# Side-chain chemistry of a minibinder against an N-acetyltransferase domain

How does a binder cover nonpolar surface when charged side chains lie right beside it? This site, on an N-acetyltransferase domain-containing protein from Actinomycetes, mixes tryptophan, methionine, leucine and proline with glutamate, aspartate and arginine, so both shape and charge need matching. All structures and binding effects described here are computed, not measured.

Target sequence: MGVRTARLEDVEAVTSTQIRAWKYGYRDFLPLGPLEQMTGAAAEKMWRRQWDEAITSPPTPRHRVLVAVERVMPDGDTSDASEAEEVPDSDRVVGLASHGPAEDPDVSPSTTAELLTLLIDPNHIRRGHGSRLLNATVDHLRDDGFRTVVTWVFADDHAMVGFLESAGWGEDGAERVLDMGRPIRMIRLTTDIS

Starting minibinder, 86 residues: GPRELKQKYLDLFRRIADVLERRKAALGPEDTEERRRIDNSLVFARDMIAAVERFPEDEQGAFLIRWHVFFALPPVFFSLLRVLAQ

This is the structural model for those sequences.
Amino acid sequence: MGVRTARLEDVEAVTSTQIRAWKYGYRDFLPLGPLEQMTGAAAEKMWRRQWDEAITSPPTPRHRVLVAVERVMPDGDTSDASEAEEVPDSDRVVGLASHGPAEDPDVSPSTTAELLTLLIDPNHIRRGHGSRLLNATVDHLRDDGFRTVVTWVFADDHAMVGFLESAGWGEDGAERVLDMGRPIRMIRLTTDIS
Amino acid sequence: GPRELKQKYLDLFRRIADVLERRKAALGPEDTEERRRIDNSLVFARDMIAAVERFPEDEQGAFLIRWHVFFALPPVFFSLLRVLAQ
């Protein structure tokens, strides 16, 4: 169990985790039509290509994709050492995060970073993966010299808003209203990491 | 190449902004909710134009464009693309 920088081998798993997190996590507050467009086969193919590029060729050293992983065990019913010795030593991607300098027009990319993505596989929530990804993100951002980090979240994603607030983030008053067939409100959360 | 990629996304978002401006101009005084939705979408289209304009015309700029167009706010990007489908 842990967090690490994503590798080329993770591209399929990162893409699948994103699509699953959106499909099953966003359905409670996003309209079905737009959600299907974001999670359909054509969109998934596009996201796979983009994650490949983001993981293998990030624009700068300050842009990173991180993954949360769990060790895969073939069956919980292993009873001897020879069976344990033959268990494949593999990790399952169960979450992802990405970050970079913030490009919002009201902040400076030299001092403000953005948490761009934070998604956990819906079958692996409430196991601390979100906190591990967030802490690792903040560690990288501090090492890069950023003072502030922002993230945009759906206002109705109460689990994500509550999670970030419990970690010390708060609304800074910025808001977006998306037209997804009906108005969908997003809010910006921020924290000082200096 | 990188200059062509930059121009491609600028053209895309400028076309979206133009469509939204024309729709806004066609609204009557009672279309207050639709006007508000269009204004919100115009903010995003203009912000995307401004971001893309700032990026350099080299390979790093091309990666920055792809990174921010696709990863910064995927729902915003897909919301803006819907404008052209209408």

Each mutant carries one substitution in the binder and is compared with the running best, which at first is the starting design.

## W to V at position 67

Binder W67, in helix 3, lies against target A54, P59, H63, V65 and L116. Replacing it with valine is expected to reduce affinity. The mutant has no reliably predicted binding pose, but valine is probably too small to span the surface that the indole ring covers.

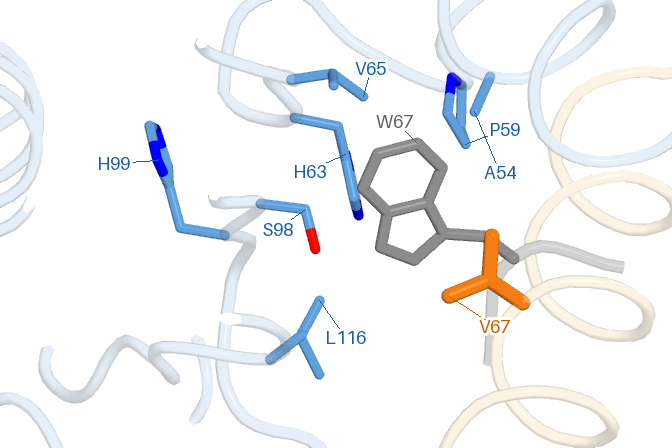
W (gray) to V (orange) at position 67, overlaid on the earlier pose, with target residues including A54, P59, H63, V65 and L116 in blue. Dashes in these pictures mark polar contacts in a single prediction; a bond that most other predictions lack is treated as absent in the text.

## F to A at position 78

In helix 4, binder F78 touches target M38, M46 and W47. Cutting it back to alanine is expected to reduce affinity. The modelled placement of the binder becomes uncertain; a lone methyl group likely leaves this nonpolar patch poorly covered.

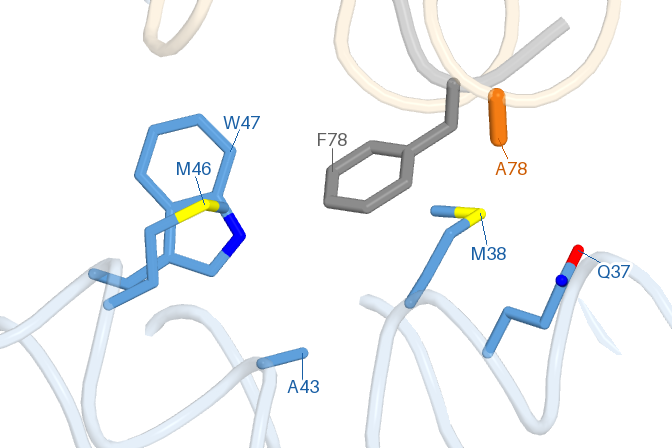
F to A at position 78, near target M38, M46 and W47.

## W to S at position 67

Serine replaces the binder tryptophan that contacts target A54, P59, H63, V65 and L116. A large reduction in affinity is expected. No dependable pose emerges, but serine is small and polar, so it presumably gives up even the limited nonpolar contact that valine could offer.

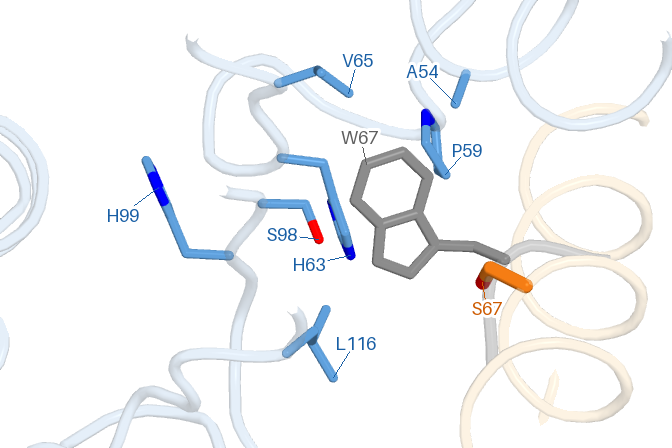
W to S at position 67, overlaid on the earlier pose beside target A54, P59, H63, V65 and L116.

## F to S at position 71

Binder F71, one turn beyond W67, rests on target W47, Q50, W51 and A54. Serine here is expected to reduce affinity. The complex cannot be modelled with confidence, though a short polar side chain seems a poor partner for this largely nonpolar helix face.

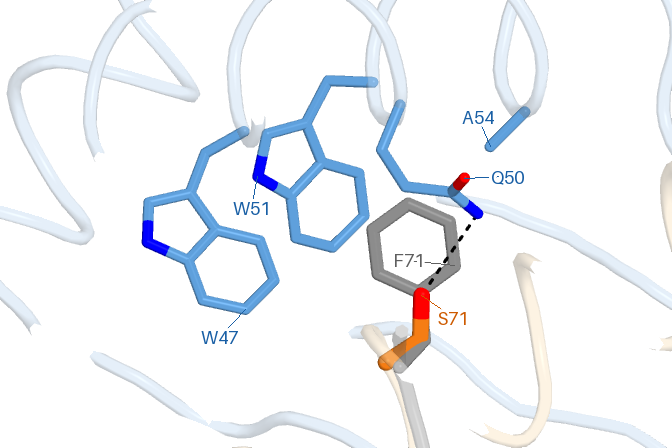
F to S at position 71, facing target W47, Q50, W51 and A54.

## F to K at position 44

From helix 2, binder F44 meets a target strand at R176, V177 and L178. Lysine is expected to reduce affinity sharply, so the starting design remains the running best. The new contacts are uncertain, but repulsion between lysine and target R176 is a plausible cause.

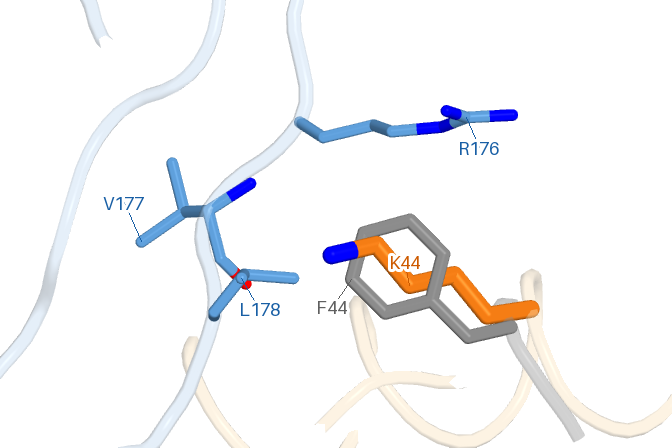
F to K at position 44, overlaid on the earlier pose beside target R176, V177 and L178.

## F to R at position 63

Binder F63, in helix 3, sits against target E53, S57 and P59. Substituting arginine is expected to enhance affinity greatly, and this mutant becomes the running best.

R63 still touches S57 and P59, while binder Q60 gains a hydrogen bond to the P59 backbone. Arginine may suit this partly polar loop because it combines a hydrocarbon stem with a well-hydrated tip. The negative charge of nearby E53 could also help, although R63 forms no modelled salt bridge with it.

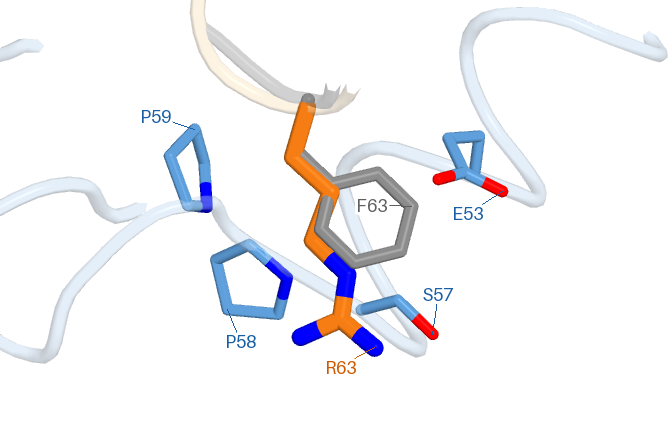
F to R at position 63, beside target E53, S57, P58 and P59.

## F to R at position 71

Arginine replaces binder F71 on the target helix bearing W47, Q50, W51 and A54. Expected affinity is about the same, and the substitution is not kept.

R71 touches only W51. Binder W67 gains contact with target R64, but binder R37 loses a salt bridge to target D179, and binder L73 parts from target R176. Arginine's long stem may supply nonpolar contact that serine cannot.

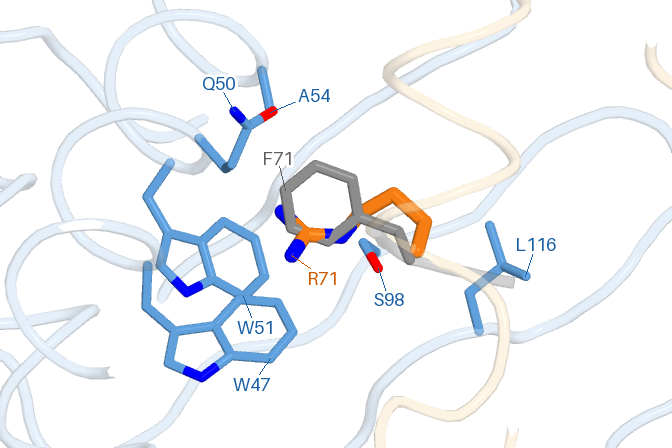
F to R at position 71, near target W47, Q50, W51 and A54.

## R to Y at position 63

Binder R63, which contacts target S57 and P59, becomes tyrosine. This is expected to reduce affinity greatly, so arginine stays. Y63 touches the same residues, and binder L73 loses contact with target M186. These contacts hardly explain so large an effect, but both aromatic residues trail arginine here, suggesting that charge or hydration matters.

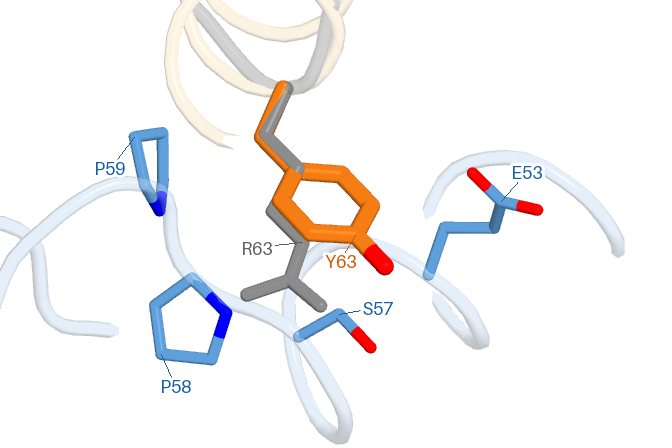
R to Y at position 63, beside target E53, S57, P58 and P59.

## F to L at position 44

Leucine takes the place of binder F44 against target R176, V177 and L178. The substitution is expected to enhance affinity and joins R63 in the running best.

L44 keeps the contacts with R176 and L178. Elsewhere, binder W67 reaches target R64, while binder F71 loses target W47. A smaller side chain may let the binder settle more comfortably against the strand.

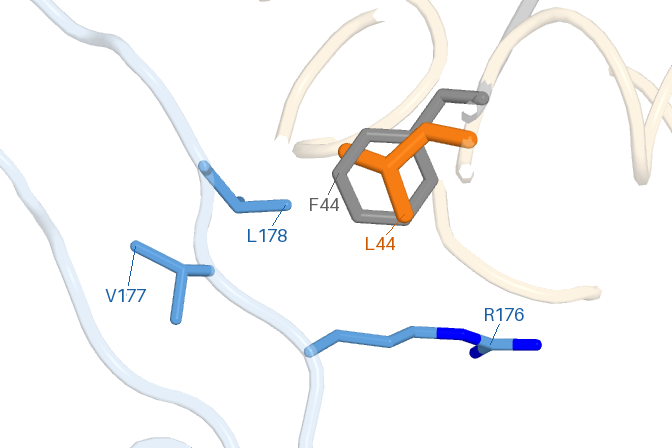
F to L at position 44, against target R176, V177 and L178.

## L to D at position 44

Binder L44, lying on target R176 and L178, changes to aspartate. Little change in affinity is expected, and leucine is retained.

D44 forms a salt bridge with R176. Binder F71 regains target W47, but binder F78 loses target M46, and binder R82 loses a hydrogen bond to target Q37. Charge pairing may compensate for lost nonpolar contact, which would also fit the poor prediction for lysine here.

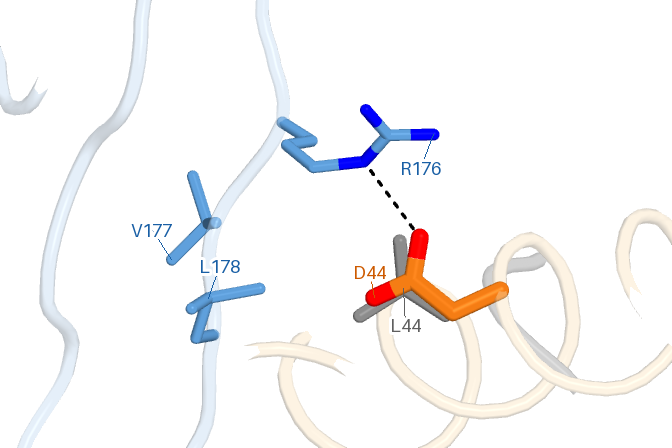
L to D at position 44, against target R176, V177 and L178.

## E to K at position 33

Binder E33, in helix 2, only grazes target P183. Reversing its charge with lysine is expected to leave affinity essentially unchanged, so glutamate stays. K33 makes no persistent contact with the target, and the position is probably too peripheral for its charge to matter.

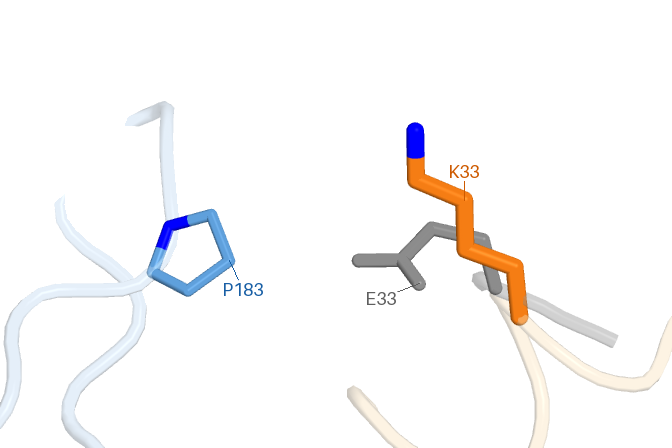
E to K at position 33, near target P183.

## F to I at position 71

In the running best, binder F71 contacts target Q50, W51 and A54. With isoleucine, enhanced affinity is expected, and I71 is carried forward alongside L44 and R63.

I71 holds the same partners, and neighboring binder A72 now touches target L116. The compact, branched side chain may preserve nonpolar packing while letting helix 3 fit more closely.

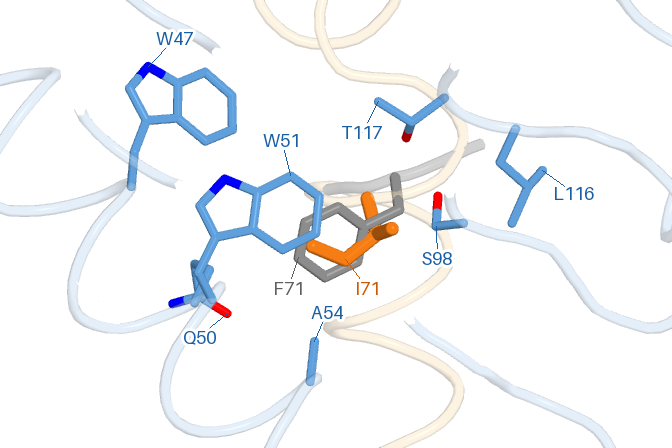
F to I at position 71, among target Q50, W51, A54 and L116.

## I to V at position 71

Valine trims one carbon from binder I71, which meets target Q50, W51 and A54. Affinity is expected to hold roughly steady, and isoleucine remains. V71 keeps only the W51 contact, suggesting that a compact nonpolar group against this tryptophan provides much of what the position needs.

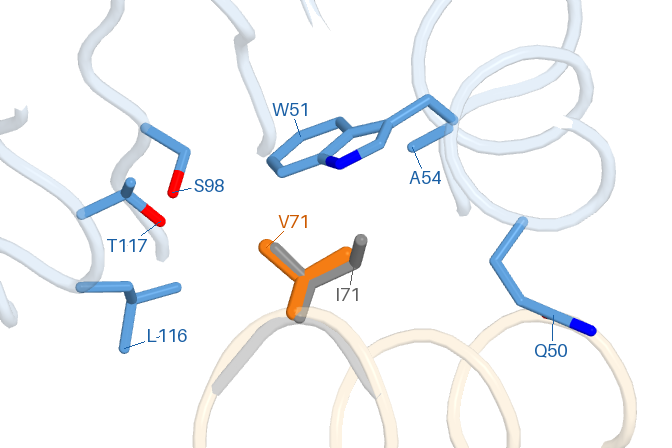
I to V at position 71, among target Q50, W51, A54 and L116.

## F to I at position 78

Binder F78, covering target M38, M46 and W47, is exchanged for isoleucine. No clear change in affinity is expected, so the running best keeps phenylalanine.

I78 reaches only M38, and contact with target M180 passes from binder R82 to binder S79. Taken with the alanine mutant, this suggests that the position needs nonpolar bulk but can do without a ring.

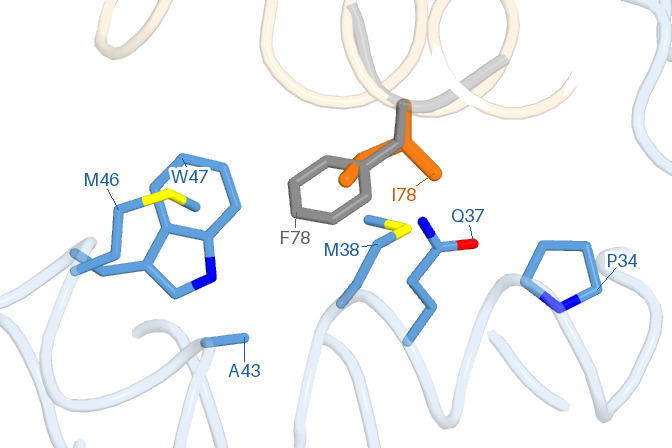
F to I at position 78, near target M38, M46 and W47.

## R to F at position 82

Binder R82, in helix 4, leans on target P34 and M180. Phenylalanine is expected to give similar affinity and is not adopted.

F82 keeps both partners and adds target G181. Binder S79 gains a hydrogen bond to the backbone of target D179, a residue that binder V83 now also touches. The contacts do not explain why these additions bring no predicted benefit.

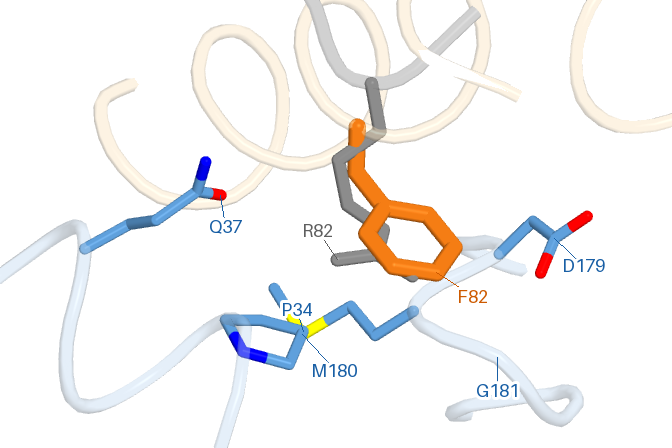
R to F at position 82, near target P34, D179, M180 and G181.

## R to N at position 66

Binder R66, in helix 3, lies along target E53 and forms a salt bridge with it. Asparagine leaves expected affinity about level, and arginine is kept. N66 still touches E53 and makes a hydrogen bond to it, which may stand in for the charge pair.

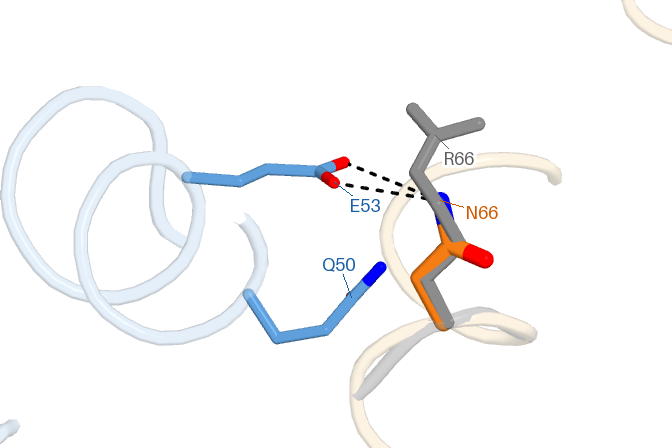
R to N at position 66, beside target Q50 and E53.

## The final design

The overall best combines F to L at position 44, F to R at position 63 and F to I at position 71. Together they are expected to enhance affinity greatly over the starting design, and the interface is predicted with confidence.

Final sequence: GPRELKQKYLDLFRRIADVLERRKAALGPEDTEERRRIDNSLVLARDMIAAVERFPEDEQGARLIRWHVFIALPPVFFSLLRVLAQ

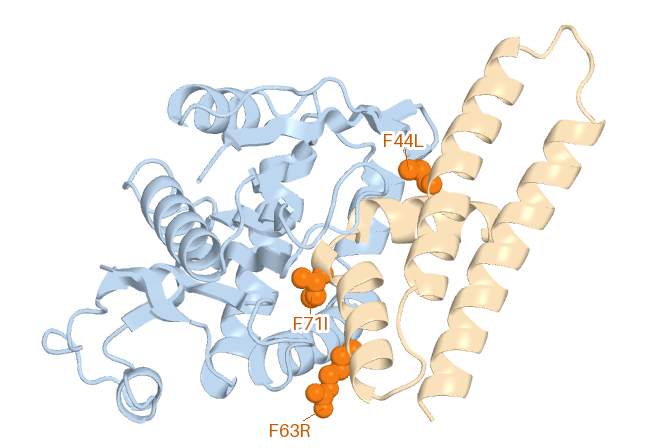
The final complex, with the target in pale blue, the binder in pale orange and the substituted side chains L44, R63 and I71 as orange spheres.

## What this target wants from a binder

The predictions favor a nonpolar core on binder helices 3 and 4. Position 67 does best with tryptophan, which spans target residues including A54, P59, V65 and L116. Position 71 favors isoleucine or valine against target W51, and position 78 a bulky nonpolar residue, phenylalanine or isoleucine, against target M38. Binder F70, P74, P75 and V76 extend this modelled surface but are untested.

Around that core, the favored chemistry appears to follow the target's charges. Arginine is preferred at position 63, near target E53, S57 and P59. Position 44, beside target R176, accepts leucine for packing or aspartate for a salt bridge. Positions 33, 66 and 82 each tolerate the one alternative tried.

The predictions argue against valine or serine at 67, serine at 71, alanine at 78, phenylalanine or tyrosine at 63, and lysine at 44. Side-chain size has to be judged position by position: shrinking W67 is expected to reduce affinity, whereas trading phenylalanine for a smaller branched hydrocarbon at 44 or 71 is expected to enhance it.